Side-chain substitutions in a minibinder against a PepSY-like protein

The target was a putative beta-lactamase-inhibitor-like, PepSY-like domain-containing protein from Flavobacteriaceae.

Target sequence: MFNSNKEKMKNLKLAALALFASVAMYGQDVTASKVPSNFTDGLLKAYPNATNIEWERNGNDYKVEFDSGRMEHEIWFNKTGDMVRVEKDITRAELPTIVSEIIKRDYPDFKIDDVQSVFKDGVTTYVVEIEKGWSKDITITFTQTGKVMSIMKD

Starting sequence of the 65-residue minibinder: SIEIQILEVELHRLQIERQFHIGELEGMERRGDDDQELAAMITSKLRATEAAIAEVKRRLAAARA

Predicted structure:
Amino acid sequence: MFNSNKEKMKNLKLAALALFASVAMYGQDVTASKVPSNFTDGLLKAYPNATNIEWERNGNDYKVEFDSGRMEHEIWFNKTGDMVRVEKDITRAELPTIVSEIIKRDYPDFKIDDVQSVFKDGVTTYVVEIEKGWSKDITITFTQTGKVMSIMKD
Amino acid sequence: SIEIQILEVELHRLQIERQFHIGELEGMERRGDDDQELAAMITSKLRATEAAIAEVKRRLAAARA
């Protein structure tokens, strides 16, 4: 019925990420000549099918946004080339089994809409958006072991 | 199991990092970039990544036994 709700959820998801990563609010697109050449070479080796590649400078760090296999990716690099944060869209099948089972148990009338993984500080977490008909969407952040870190209602 | 799923995610991430460092070194060679300090730093990160991959593979083998 309303594809604009899903576009709103994608934009809200990206905006929520920008709020939690406040430096991204002022990120500026940079040309490839202002990004260390080895970063671009590394990215294209790791993601040979990457498209829509946009680099931003955020203080002393660099961020890249791109699509690979129709899945959105965001990677933050420090100035020495370490990947300090990785965010990407993933499929429902890529969720840890414990997370999928908790959602089925605790939200049986909801459907999973979007799933994103977030890697930071050596830890992967999962941001799961679920929906039920006319209800507002719920966004739940899980650890890899199924512990709930946050619940947000739209 | 939860441990196996955690280790599989870590392994996939480390393989991406390995490819990234390989790409950095290949690009330096392709451009004729002779920054030896940078190449040594990237090589050190590649070796560390490969060691981490080996360790995760050992843990996966143990968890699957």

All structures and binding effects described here were computed, not measured.

The binder's first helix supplied most of the starting interface. Its early turns lay against target Thr97, Ile98, Phe119, Thr124, Gln144 and Thr145. Its middle met a largely hydrophobic patch that included target Phe39, Leu43, Tyr47, Phe77 and Met83, and its later turns faced the polar target residues Ser37, Asn38, Asp41 and Lys45. The second helix reached target Thr80 and Asp82. Each step made one substitution in the parent sequence, meaning the best binder up to that point.

Step 1. Phe20Gly removed an aromatic ring from the first helix, where it had nestled among target Phe39, Gly42, Leu43, Phe77 and Met83. Predicted affinity was far lower. Gly20 made no lasting contact and the binder docked differently, probably because the hydrophobic patch had lost its main partner.

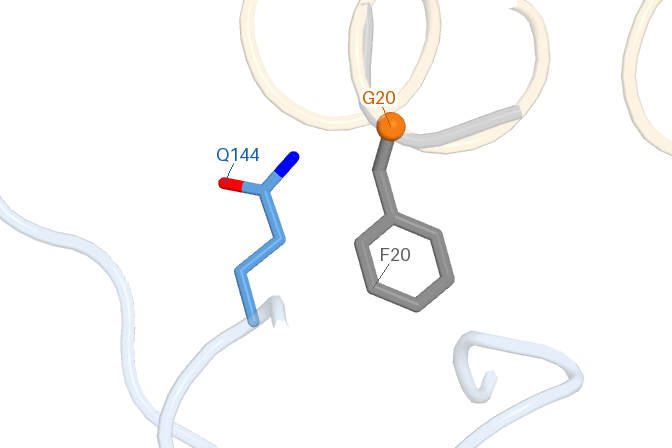
Phe20Gly is shown near target Gln144, with the old side chain in gray, the new residue in orange and the target in blue. Throughout, dashed lines are the polar contacts of just the one model drawn; the text counts only contacts that most of the models share.

Step 2. Glu26Asp shortened by one methylene the acid that formed a salt bridge with target Lys45. The predicted effect was strongly negative. Asp26 had no steady partner, suggesting that the charge was useful only with enough reach to meet the lysine.

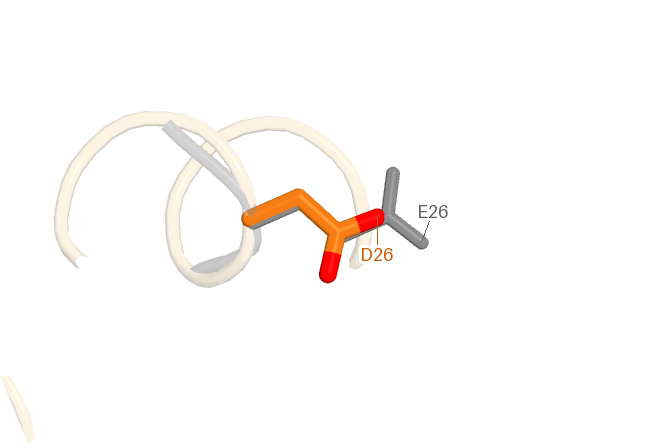
Glu26Asp is shown with no target residue near enough to draw.

Step 3. Ile16Val trimmed one carbon from a side chain that rested against target Tyr47. This was predicted to be severely damaging. The binder adopted another pose, with Val16 against target Phe119. In this parent sequence, even a small loss of hydrophobic packing may have been enough to unsettle the original arrangement.

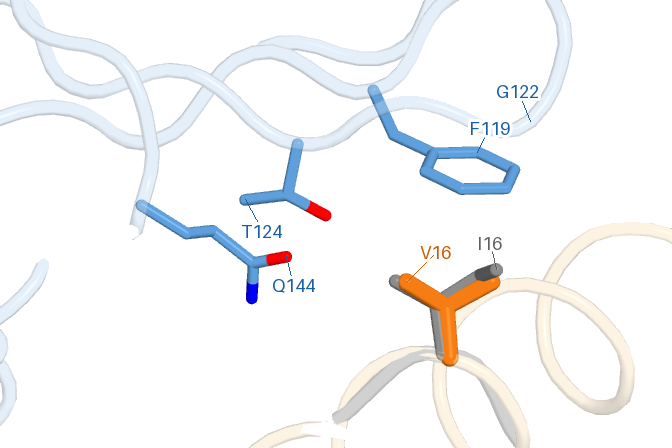
Ile16Val is shown in the variant's pose with target Phe119, Gly122, Thr124 and Gln144.

Step 4. Gly23Ser added a small polar side chain where the first helix grazed target Asp41, Gly42 and Lys45. Predicted affinity fell sharply. The binder sat differently, and Ser23 held no consistent contact. Glycine probably allowed the binder and target helices to approach more closely than serine could.

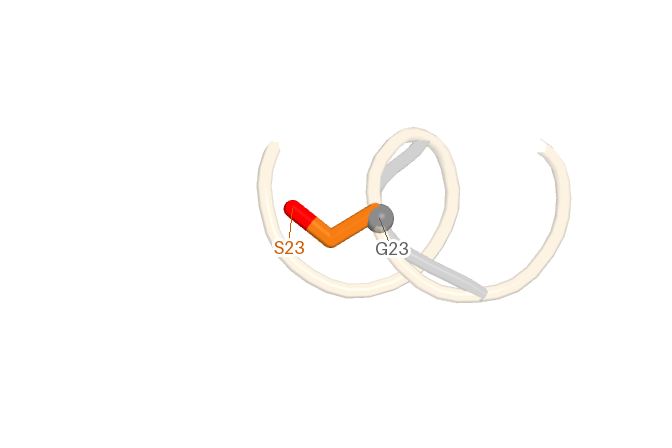
Gly23Ser is shown with no target residue in drawing range.

Step 5. Leu38His placed a polar ring in the second helix, at a position that only brushed target Asn38. The variant had much lower predicted affinity. His38 touched the same residue just as lightly, so the contacts did not explain the loss.

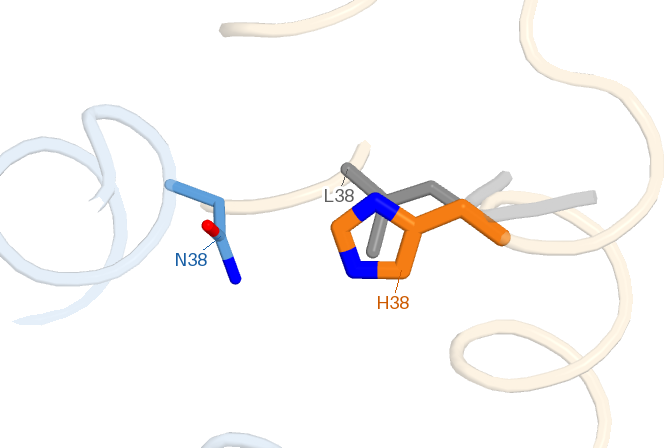
Leu38His is shown beside target Asn38.

Step 6. Ile16Ser exchanged the hydrophobic side chain next to target Tyr47 for a small hydroxyl-bearing one. The substitution was predicted to be highly damaging. The variant could not be placed reliably on the target, plausibly because serine offered too little nonpolar surface.

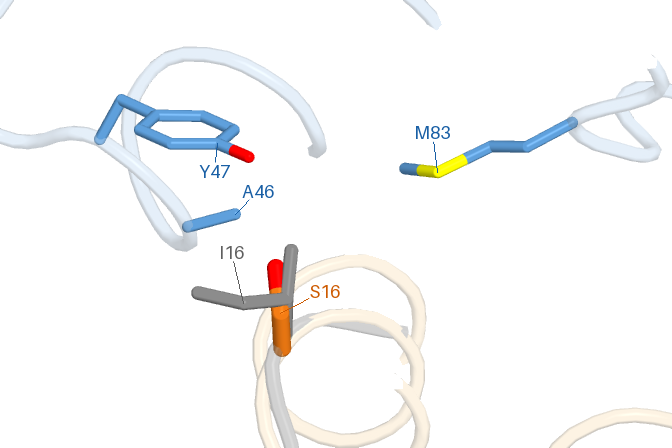
Ile16Ser is overlaid on the parent pose with target Ala46, Tyr47 and Met83.

Step 7. Gln19Glu converted an amide lying against target Lys45 and Ala46 into an acid of similar shape. Its predicted effect was large and negative. The binder took a different pose, leaving Glu19 without a regular partner. Despite the nearby lysine, stripping water from a carboxylate may have been too costly at this packed position.

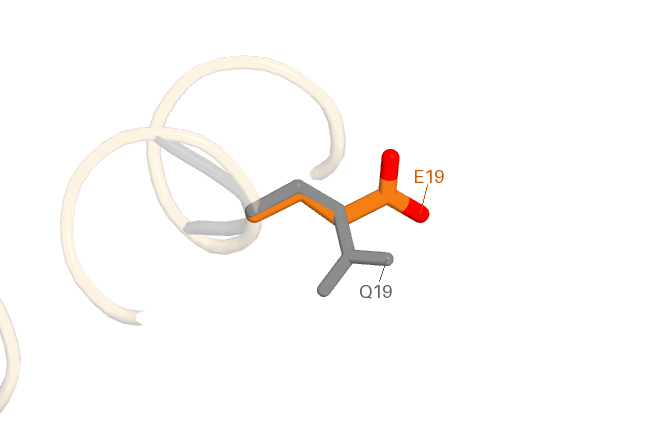
Gln19Glu is shown without target residues, none being close enough.

Step 8. Gly27Lys introduced a long, positive side chain at a point of glancing contact with target Asp41. Predicted affinity dropped steeply. Lys27 formed no persistent contact with that acid or any other target residue, and the docking changed. Lying one turn beyond binder Gly23, this position may likewise have had little room.

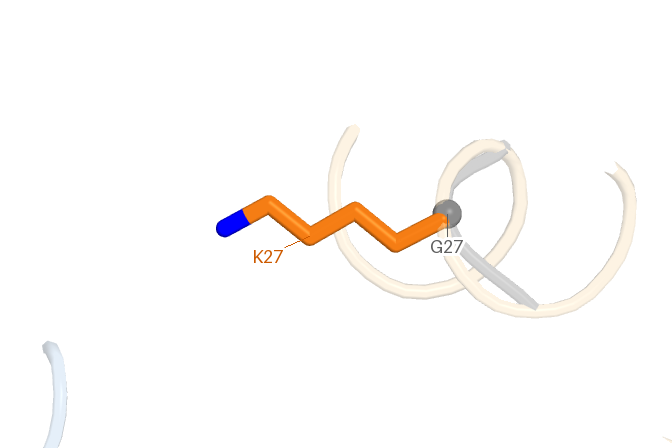
Gly27Lys is shown with no target residue close enough to include.

Step 9. Glu17Arg reversed the charge of a residue in marginal contact with target Met83. The change was predicted to be very damaging. Arg17 packed against target Glu94 and formed a salt bridge with it, while the binder shifted. The new ion pair may have come at the expense of a better fit elsewhere.

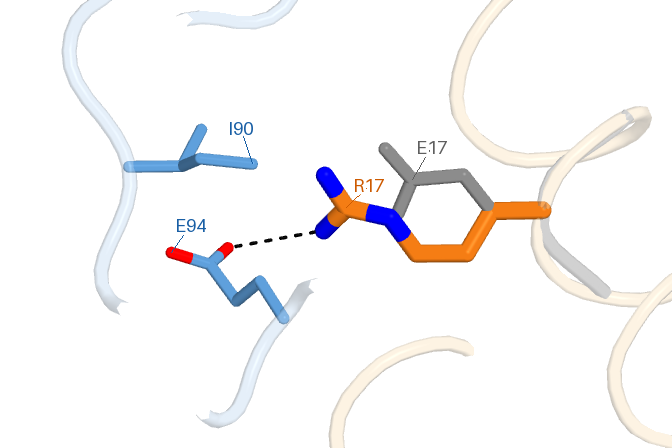
Glu17Arg is shown in the variant's pose with target Ile90 and Glu94.

Step 10. Lys45Ser replaced the binder's own Lys45, a second-helix residue that hydrogen-bonded to the backbone of target Thr80 and paired with target Asp82. Predicted affinity was much lower. No dependable pose emerged, and serine presumably lacked both the length and the charge to secure this edge of the site.

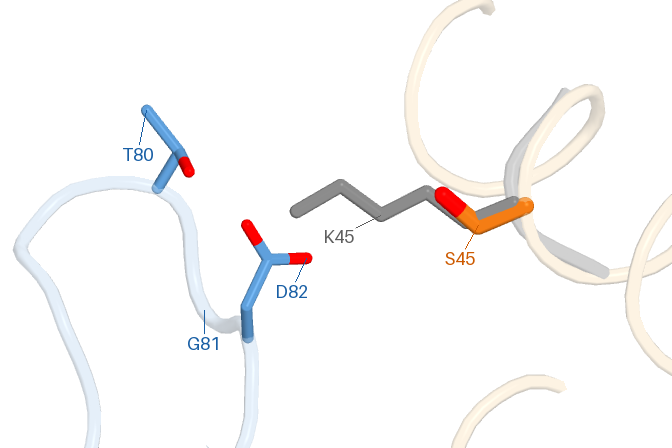
Lys45Ser is overlaid on the parent pose with target Thr80, Gly81 and Asp82.

Step 11. Met41Val put a short, branched residue in the second helix, where methionine had leaned on target Thr80. A strongly negative effect was predicted. The binder shifted and Val41 kept no steady contact, probably because it could not span the gap that the flexible methionine had crossed.

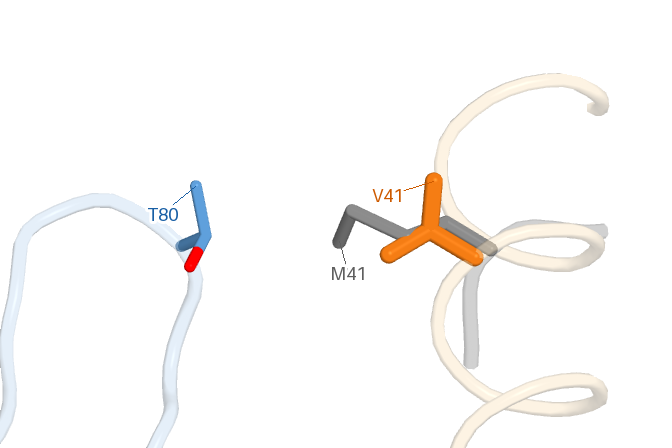
Met41Val is shown with target Thr80.

Step 12. His21Arg lengthened a first-helix side chain that had no regular contact with the target and gave it a full positive charge. This was predicted to be advantageous, and the variant became the parent sequence. Arg21 donated a hydrogen bond to the backbone of target Gly81. Its greater reach apparently turned an unused position into another point of attachment.

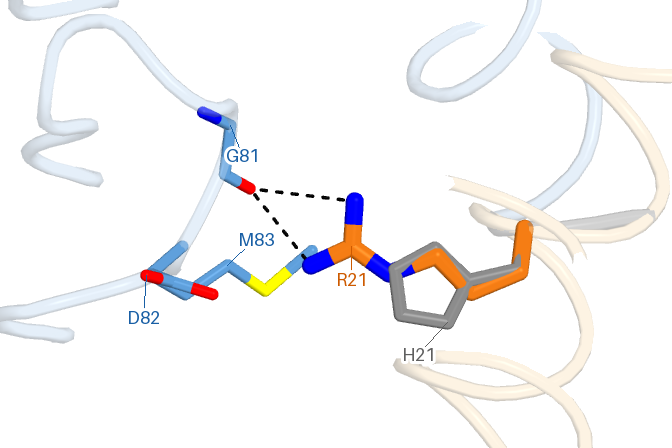
His21Arg is shown in the variant's pose with target Gly81, Asp82 and Met83.

Step 13. Glu26Tyr replaced the acidic partner of target Lys45 with a neutral aromatic residue. Predicted affinity was far below that of the new parent sequence. The variant's placement on the target was uncertain. Together with the aspartate in step 2, this suggested that position 26 needed both negative charge and sufficient length.

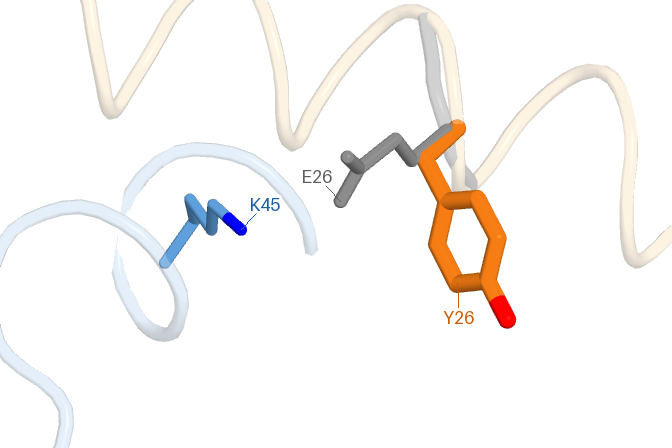
Glu26Tyr is overlaid on the parent pose with target Lys45.

Step 14. Ile16Asn put a polar amide of roughly similar size in place of the hydrocarbon touching target Tyr47. The predicted effect was severely negative. The binder settled in another pose, where Asn16 hydrogen-bonded to the backbone of target Gly122. As with serine, a polar group seemed poorly suited to the original hydrophobic surroundings.

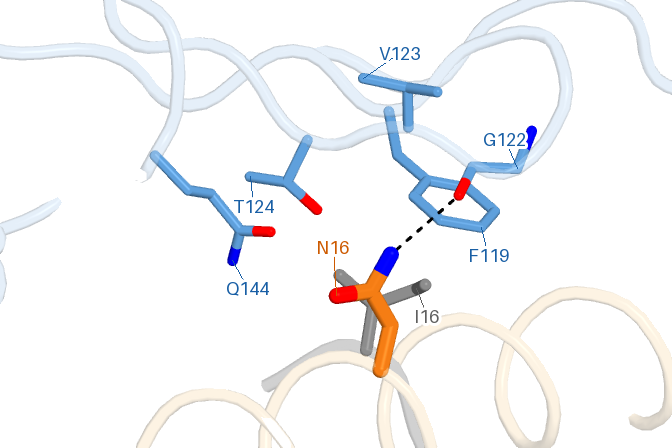
Ile16Asn is shown in the variant's pose with target Phe119, Gly122, Val123, Thr124 and Gln144.

Step 15. Phe20Tyr added a hydroxyl to the ring seated among target Phe39, Gly42, Leu43, Phe77 and Met83. The addition was predicted to be highly damaging. Tyr20 nevertheless kept those neighbors and gained a hydrogen bond to the backbone of target Phe39, so the contacts alone did not account for the result. Burying the hydroxyl may have cost more than the bond repaid.

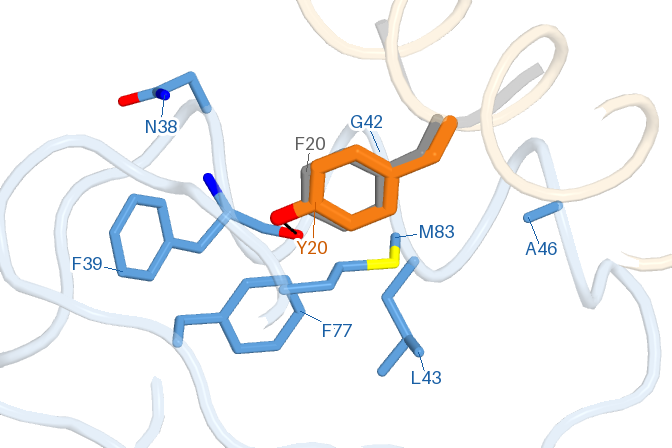
Phe20Tyr is shown among target Asn38, Phe39, Gly42, Leu43, Ala46, Phe77 and Met83.

Step 16. Glu24Gln neutralized a side chain that lay against target Asn38 and hydrogen-bonded to it. Predicted affinity was higher, and the substitution joined Arg21 in the parent sequence. Gln24 preserved both interactions. Meanwhile, binder Arg21 gained a hydrogen bond to the backbone of target Thr80, packing against target Gly81 and a salt bridge with target Asp82. Removing an acid one helical turn away may have freed the arginine to engage the target more fully.

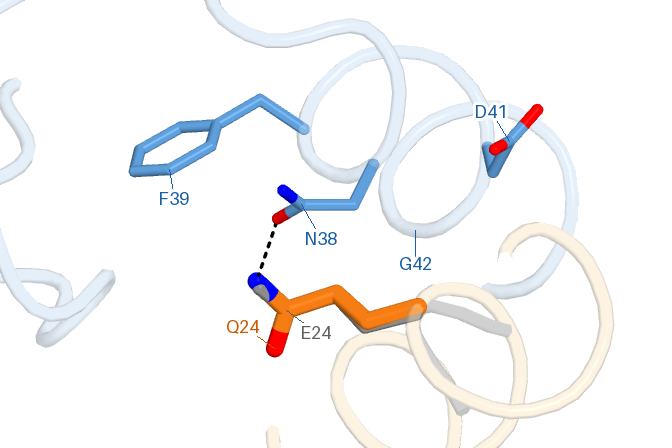
Glu24Gln is shown with target Asn38, Phe39, Asp41 and Gly42.

Step 17. Arg21Leu substituted a shorter, nonpolar side chain for the arginine that now engaged target Thr80, Gly81 and Asp82. The predicted effect was negative, so arginine was retained. Leu21 made no sustained contact, although binder Lys45 recovered the hydrogen bond to the target Thr80 backbone seen in the starting design. That bond apparently could not make up for the arginine's polar network.

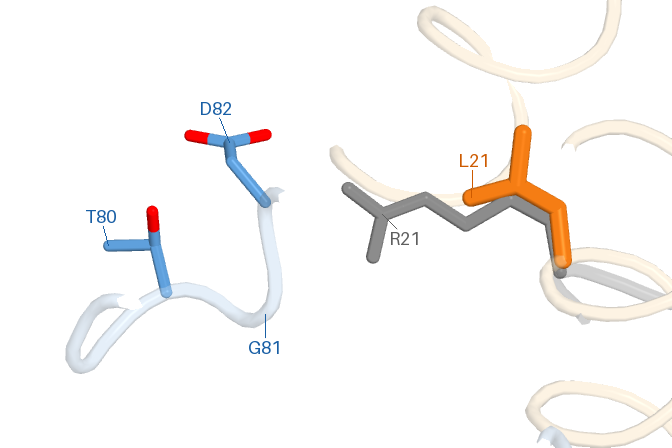
Arg21Leu is shown with target Thr80, Gly81 and Asp82.

Step 18. Ile16Val was made again, now in a parent sequence carrying His21Arg/Glu24Gln, where isoleucine touched target Tyr47 and Met83. It was predicted to be tolerated, with essentially no change, and was not carried forward. Val16 kept both contacts. The contrast with step 3 suggested that firmer attachment elsewhere allowed the interface to accept a slightly smaller hydrophobic residue.

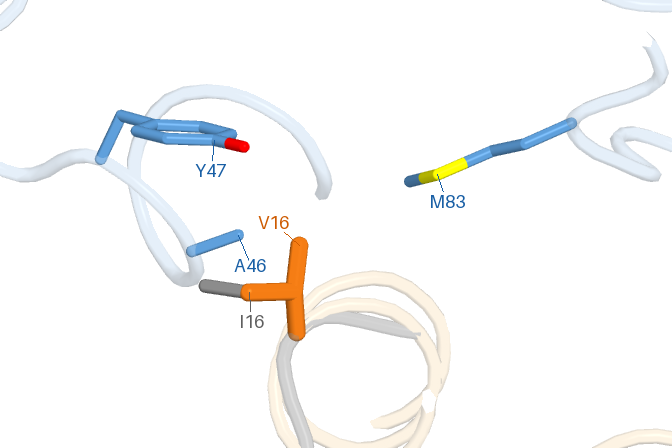
Ile16Val is shown in the variant's pose with target Ala46, Tyr47 and Met83.

The best design overall was His21Arg/Glu24Gln. Its predicted affinity was far higher than that of the starting binder, and its interface was modelled with confidence.

Final sequence: SIEIQILEVELHRLQIERQFRIGQLEGMERRGDDDQELAAMITSKLRATEAAIAEVKRRLAAARA

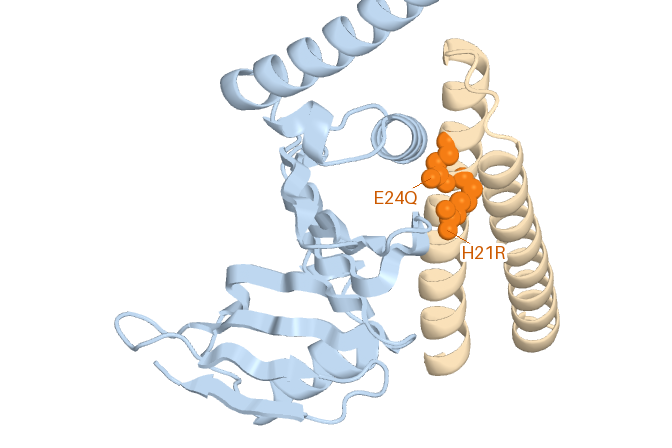
The final complex is shown with the target in pale blue, the binder in pale orange and the His21Arg/Glu24Gln side chains as orange spheres.

Against this target, the predictions favored a hydrophobic center on the binder's first helix. Position 20 called for phenylalanine against the patch around target Phe39 and Phe77, with neither glycine nor tyrosine an adequate replacement. Position 16 called for a nonpolar side chain beside target Tyr47, with isoleucine the safer choice and valine tolerated only in the improved background. Along the target helix, the preferred binder residues were glycine at 23 and 27 and neutral glutamine at 19 and 24.

Around that center, the predictions favored long side chains: binder Glu26 reaching target Lys45, binder Arg21 and Lys45 meeting the target segment from Thr80 to Asp82, and binder Met41 resting on target Thr80. They argued against shortening these residues, adding polarity to the center or enlarging the glycines. Binder Glu17 and Leu38 were also preferred to the replacements tried, so a light contact with the target was no assurance that a position could be changed freely.